Shaping a nanobody against an ArsR-type protein

The surface this nanobody covered was broad and rich in charge, spanning helices, short strands and the C-terminal tail of an HTH arsR-type domain-containing protein from Methanocorpusculaceae.

Target sequence: MTEQIFKALGDATRLRIVALLMQRELCVCEVMDCLDLSQPNASRHLTILKNAGVLSGRKQAQWAYYKISETFPEELYQYLSKTAPEIPGYAAAIERLHNSTAAEKCGCTHEEKKS

Starting nanobody: EVQLVESGGGLVQAGGSLRLSCAASGFTIKSNKITWYRQAPGKEREWVAAIQRFGIAFYADSVKGRFTISRDNSKNTVYLQMNSLKPEDTAVYYCNVVLSREDAPRPRYWGQGTQVTVSS

Co-folded model of the target and the binder:
Amino acid sequence: MTEQIFKALGDATRLRIVALLMQRELCVCEVMDCLDLSQPNASRHLTILKNAGVLSGRKQAQWAYYKISETFPEELYQYLSKTAPEIPGYAAAIERLHNSTAAEKCGCTHEEKKS
Amino acid sequence: EVQLVESGGGLVQAGGSLRLSCAASGFTIKSNKITWYRQAPGKEREWVAAIQRFGIAFYADSVKGRFTISRDNSKNTVYLQMNSLKPEDTAVYYCNVVLSREDAPRPRYWGQGTQVTVSS
Repeated sequence: MTEQIFKALGDATRLRIVALLMQRELCVCEVMDCLDLSQPNASRHLTILKNAGVLSGRKQAQWAYYKISETFPEELYQYLSKTAPEIPGYAAAIERLHNSTAAEKCGCTHEEKKS
Repeated sequence: EVQLVESGGGLVQAGGSLRLSCAASGFTIKSNKITWYRQAPGKEREWVAAIQRFGIAFYADSVKGRFTISRDNSKNTVYLQMNSLKPEDTAVYYCNVVLSREDAPRPRYWGQGTQVTVSS
């Protein structure tokens, strides 16, 4: 429902989480590392976003993964992608995502050998 | 099988240009974020540029304004146009993807790399 989406996006931390997930699917470990969030805090925000239909989530073994929902309105996605660079902390979060080893340390991502 | 193959590296004078290619097979670049990294001798690998699934580009501060990342979905290939090259851009350049899988953990794939050498 449109109201639920706007309520979920009406929070600075959740806007940063959404902007980060526009990069790709992330596990909770990656979100925690990139935004310097505790596990309970990251999980609470991710759950709010999932329940509002902004994110979809999946569990595999001990890991939870999140991505922007396929039902998230495309027009709103495009708007957020254009405005995300203006969000405080966005550039630092993107830098941390690209340099992070958190996913490998927690085991939600593994390196494949070069063939 | 999933593969990433970089090409287009070489020796160039400072101020020159090179265009790198990252040809992908075993997955569709249209649905995935592709990231370029580089590693100079004795240094840690660092990110350079990325293009996410909707074509939005991101750049590290050290290359912003000089490098341009792009893609051609019909060739399943990502490009890195490198202009105004400096000796400090000398490195092996790698492309990278993290694929989503139903049976986590997710695989991260690297190419073999292509050498870029910028002479002063």

Residues are numbered sequentially along each chain, without an antibody scheme. Every structure and outcome here came from computation, with no assay behind it.

At the start, the binder's CDR1, CDR2 and framework met the target around Gln23, Tyr77 and His98. CDR3 reached the target's Arg24, Glu25, Arg58 and Tyr65, then paired backbone to backbone with its tail, from Cys108 to Glu112. Each variant was made from the best design so far, the template.

1. Next to the starting template, the Ile56Val + Ala104Arg variant was predicted to bind far worse. In CDR2, Ile56 had only grazed the target's Ser81, while Ala104 in CDR3 had rested on its Gln60 and Tyr65. The variant had no reliable pose, and neither mutation could be singled out.

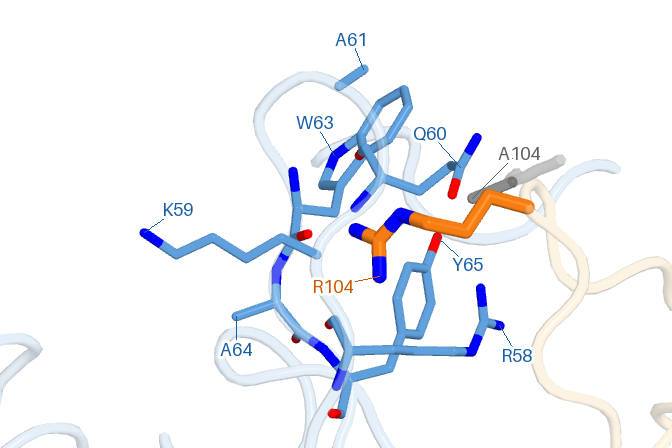
Ala104Arg laid onto the earlier pose near the target's Gln60, Trp63 and Tyr65, with the old side chain gray, the new one orange and target residues blue. Each close-up shows one of several predicted models, with close polar atoms joined by dashes; the discussion ignores those that don't recur across predictions.

2. Given Lys33Arg + Val98Ile + Ala104Val, the binder was expected to bind worse. In CDR1, Arg33 kept hydrogen bonds to the target's Gln23 and His98 but brought its positive charge close to Arg24. In CDR3, Ile98 added contact with the target's Thr109, and Val104 lost Tyr65. Repulsion may have contributed, though the three mutations were not separated.

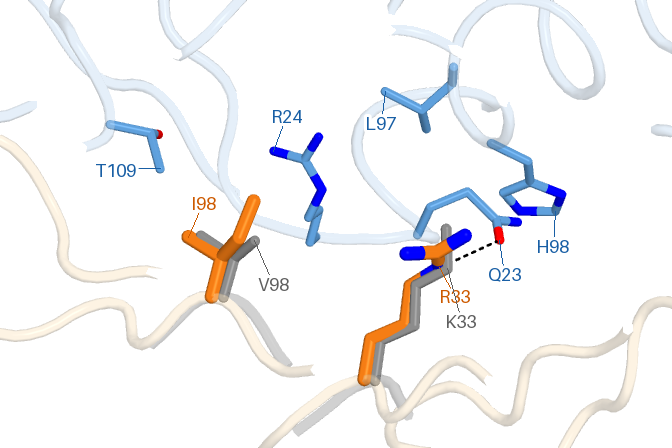
Lys33Arg and Val98Ile beside the target's Gln23, Arg24, His98 and Thr109.

3. Here Ala104Arg + Arg106Leu + Arg108Lys raised predicted binding and gave a new template. Arg104 formed a salt bridge with the target's Glu112. Leu106 gave up a bridge to Glu30 but packed against the target's Glu25, Tyr65 and Thr109, while Lys108 kept the bridge to its Glu104. Both old arginines had crowded the target's Arg24, so relief of repulsion was a plausible shared benefit.

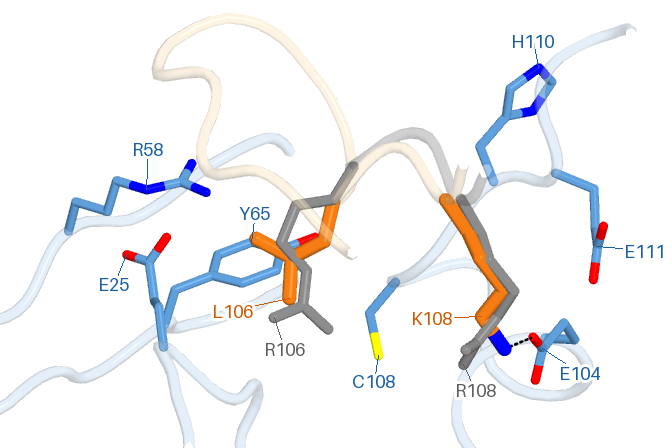
Arg106Leu and Arg108Lys among the target's Glu25, Tyr65, Glu104 and His110.

4. The binder with Leu106Lys greatly underperformed the template in the prediction, and no dependable pose emerged. Leucine's snug packing against the target's Glu25, Tyr65 and Thr109 may have been hard for a flexible, charged chain to replace. Charge alone was an incomplete explanation, since the starting design had held arginine here.

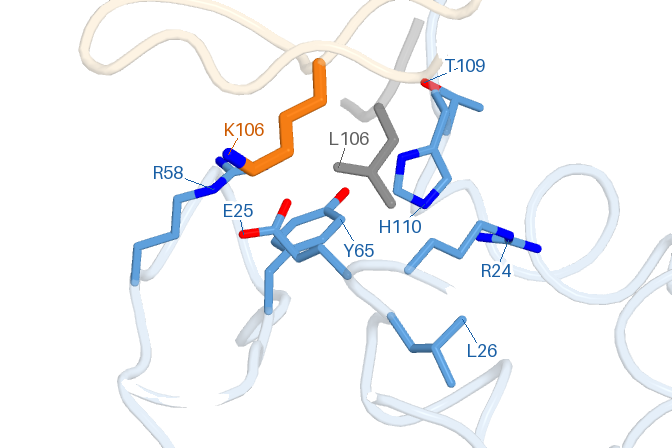
Leu106Lys near the target's Arg24, Glu25, Arg58 and Tyr65.

5. Compared with the template, Pro105Leu + Leu106Val gave far weaker predicted binding, with no trustworthy pose. Pro105 had lain against the target's Cys108 and Thr109, just where the backbones began to pair. Losing proline's rigidity or leucine's reach could each have disturbed that pairing.

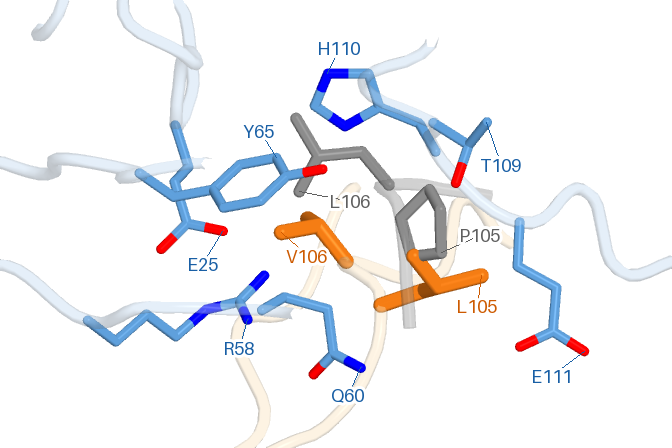
Pro105Leu and Leu106Val near the target's Glu25, Tyr65, Thr109 and His110.

6. With Tyr109Gln, the binder was expected to bind much worse, and its placement became uncertain. This CDR3 tyrosine had packed against the target's Glu112. A flat ring probably supported the tail, or the binder's own loop, in a way that glutamine could not.

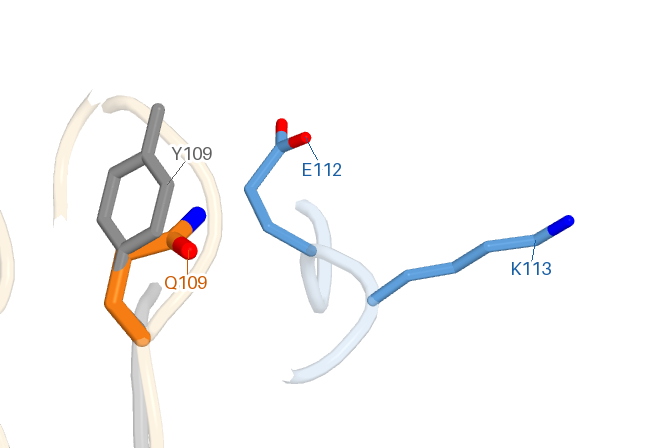
Tyr109Gln laid onto the earlier pose beside the target's Glu112 and Lys113.

7. Tyr109Trp kept predicted binding about steady. Tryptophan lay against the target's Glu112 as tyrosine had, suggesting that an aromatic face mattered more than the hydroxyl group. The template kept its tyrosine.

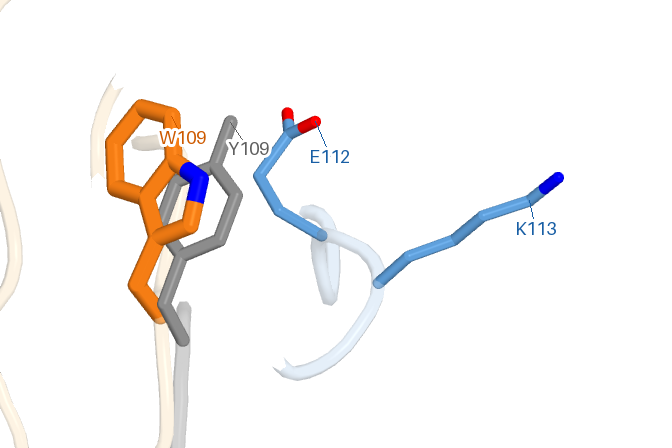
Tyr109Trp beside the target's Glu112 and Lys113.

8. The binder with Ser100Lys fell far below the template in predicted binding and lacked a credible pose. Ser100 in CDR3 had hydrogen-bonded to the target's Glu25. Lysine can pair with glutamate, but it was probably too long for a spot that a small hydroxyl had served.

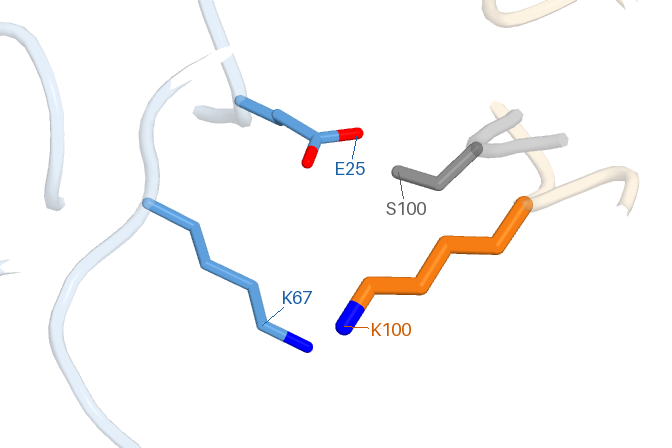
Ser100Lys near the target's Glu25 and Lys67.

9. Next to the template, the Leu106Glu variant was predicted to bind far worse, again without a reliable pose. It replaced a well-packed leucine with a negative charge close to the target's Glu25 and Glu30, which would presumably repel it.

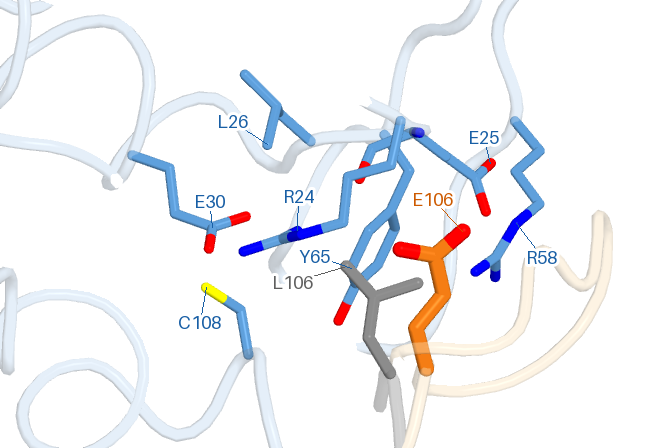
Leu106Glu laid onto the earlier pose among the target's Glu25, Glu30, Arg58 and Tyr65.

10. Given Lys33Leu, the binder was expected to bind better, and the mutation joined the template. Leucine simply packed against the target's Gln23, giving up lysine's hydrogen bonds to Gln23 and His98. Those bonds may not have repaid the cost of holding a positive charge at the interface near the target's Arg24.

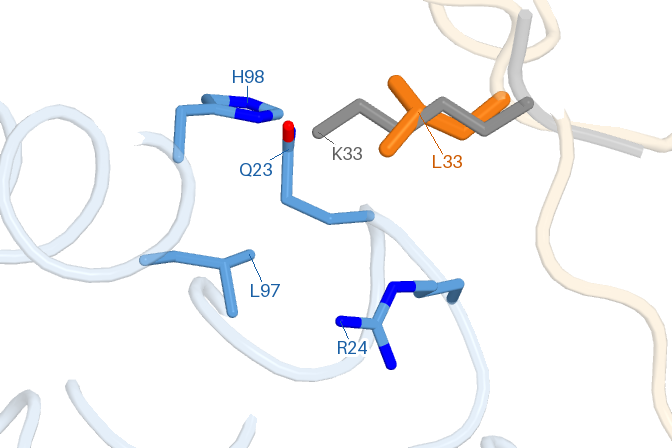
Lys33Leu beside the target's Gln23, Arg24 and His98.

11. Here Phe54Ser + Tyr109Thr sharply lowered predicted binding and left the pose unresolved. Phe54 in CDR2 had covered the target's Glu74, Tyr77, Gln78 and Ser81, and Tyr109 had rested on its Glu112. Two large side chains shrank at once, so their effects could not be separated.

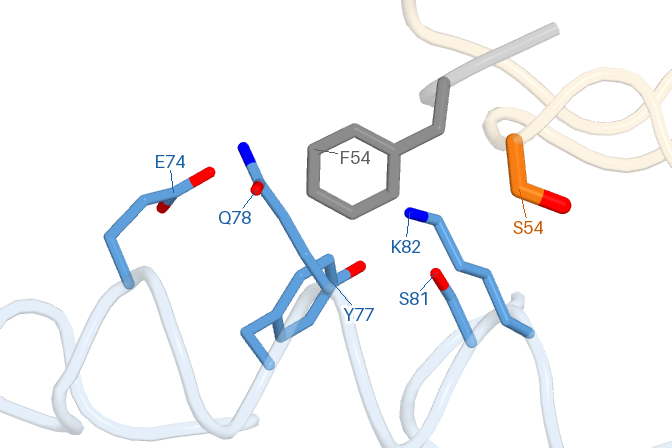
Phe54Ser near the target's Glu74, Tyr77, Gln78 and Ser81.

12. The binder with Leu33Phe + Ile56Val underperformed the template in the prediction. Phe33 touched the target's His98 as well as Gln23, but Val56 drew back from Ser81, and the binder's Leu106 lost contact with the target's Leu26. Ile56Val had now appeared in two weaker variants, though never alone.

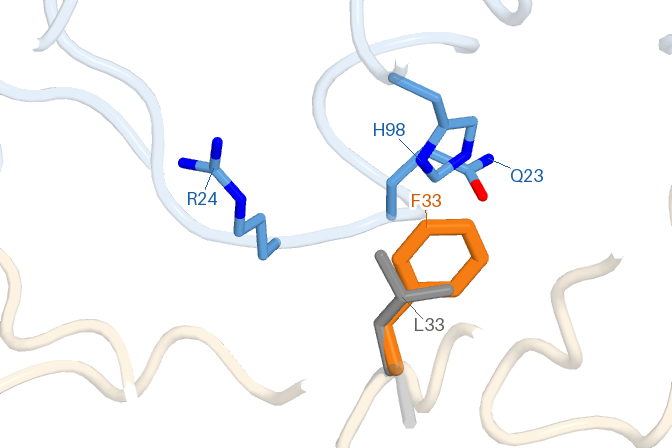
Leu33Phe beside the target's Gln23, Arg24 and His98.

13. Against the template, the Glu102Pro + Leu106Asn variant showed better predicted binding, and both mutations were carried forward. Pro102, like the glutamate, only brushed the target's Arg58 and Gln60. Asn106 kept the backbone pairing and the contact with the target's Tyr65, and added hydrogen bonds to Glu25 and Arg58. A neutral amide can both donate and accept, which seemed to suit these oppositely charged neighbors.

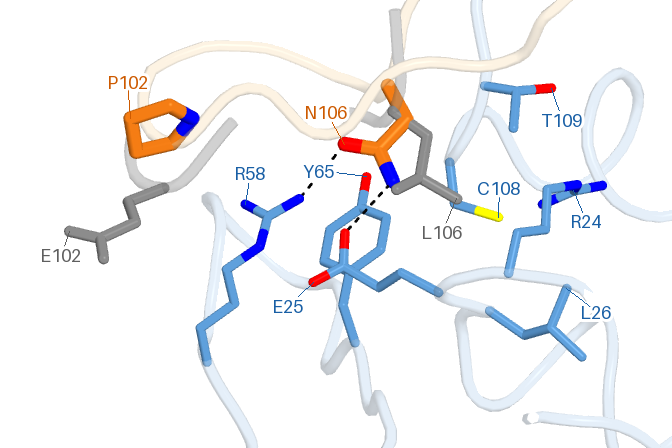
Glu102Pro and Leu106Asn with the target's Glu25, Arg58 and Tyr65.

14. With Phe54Arg, the binder was expected to bind better, and this became the template. Arginine still packed against the target's Tyr77 and added a salt bridge to Glu74, apparently supplying both a flat face and a complementary charge. Nearby, the binder's Gln52 gained a hydrogen bond to the backbone of the target's Met22.

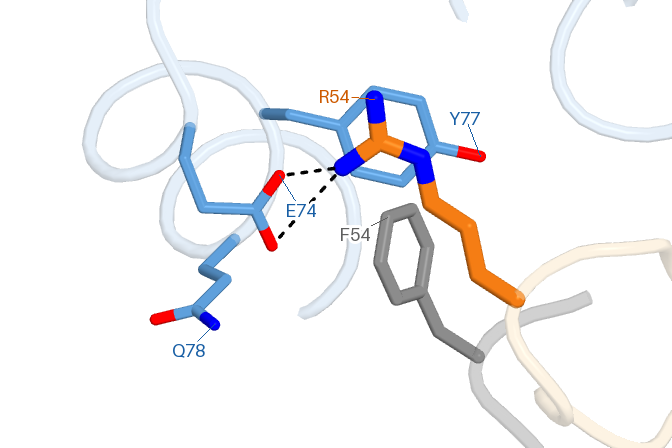
Phe54Arg beside the target's Glu74, Tyr77 and Gln78.

15. Asn106Leu lowered predicted binding. Leucine recovered its packing against the target's Leu26 and Thr109 but could not hydrogen-bond through its side chain to Glu25 and Arg58. This single reversal showed that asparagine was favored in its own right, probably for those bonds.

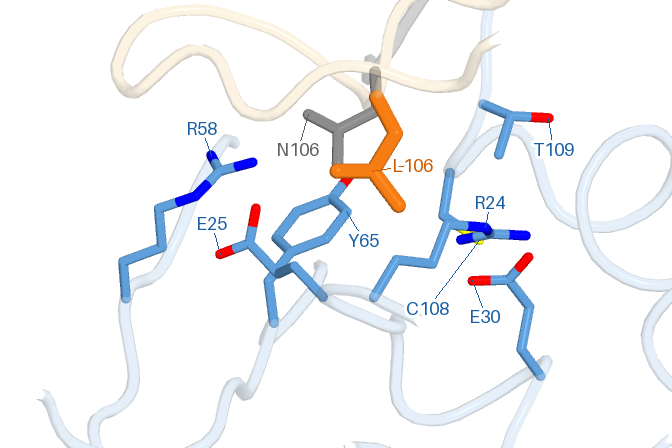
Asn106Leu among the target's Glu25, Arg58, Tyr65 and Thr109.

16. The binder with Pro102Glu fell far short of the template in predicted binding. Either residue scarcely met the target's Arg58 and Gln60, so direct contacts did not explain the drop. Proline may have held CDR3 in a useful shape. Farther away, the binder's Gln52 lost its bond to the target's Met22, and Arg53 its salt bridge to Glu70.

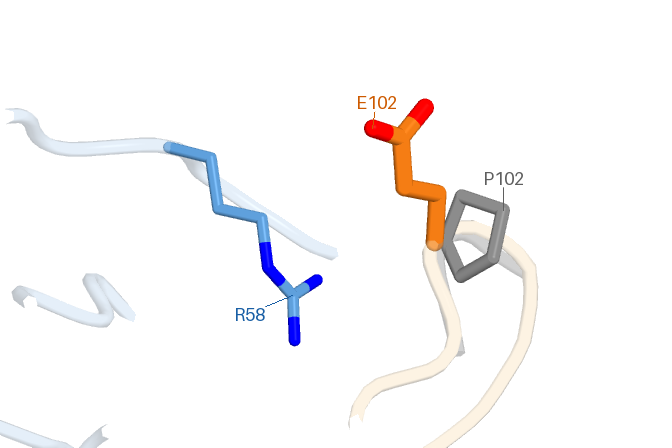
Pro102Glu near the target's Arg58.

17. Next to the template, the Arg101Glu variant was predicted to bind about equally well and was not adopted. This CDR3 residue hydrogen-bonded to the target's Arg58 through its own backbone, which likely explained why reversing the side chain's charge mattered so little.

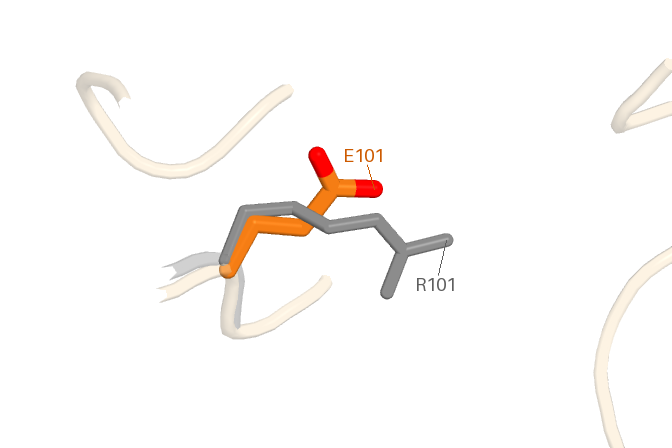
Arg101Glu, with no target residue close enough to be drawn.

18. Given Asp103Gly, the binder was expected to bind much as before, and the template stood. Both aspartate and glycine only skimmed the target's Gln60, so this CDR3 side chain seemed to contribute little.

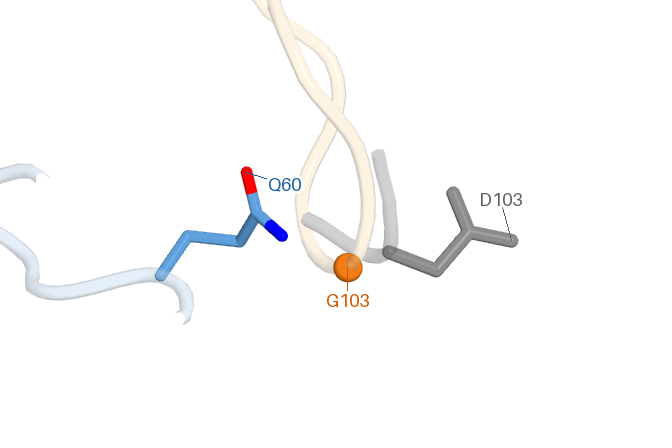
Asp103Gly near the target's Gln60.

The best design overall was variant 14, which differed from the start by Lys33Leu + Phe54Arg + Glu102Pro + Ala104Arg + Arg106Asn + Arg108Lys. It was predicted to bind far better than the starting nanobody, with a confidently modelled interface.

Final nanobody: EVQLVESGGGLVQAGGSLRLSCAASGFTIKSNLITWYRQAPGKEREWVAAIQRRGIAFYADSVKGRFTISRDNSKNTVYLQMNSLKPEDTAVYYCNVVLSRPDRPNPKYWGQGTQVTVSS

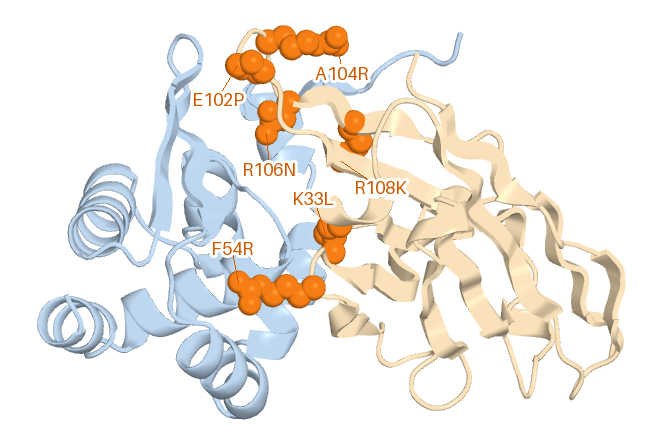
The whole final complex, with the target pale blue, the binder pale orange and the side chains that differ from the start as orange spheres.

The predictions favored a binder whose CDR3 paired with the target's tail through the backbone at positions 106 and 108. They preferred asparagine at 106, linking the target's Glu25 and Arg58, along with small, polar Ser100, rigid Pro102 and an aromatic ring at 109. The binder's Pro105, Arg104 and Lys108 also lay along the tail, the last two pairing with target glutamates, though none was tested alone. Outside CDR3, they favored leucine at 33 against the target's Gln23 and arginine at 54 against its Glu74 and Tyr77. Positions 101 and 103 tolerated the changes tried. What the predictions counseled against was lysine at 100, lysine or glutamate at 106, loss of the proline at 102 or the ring at 109, and probably positive charge crowding the target's Arg24.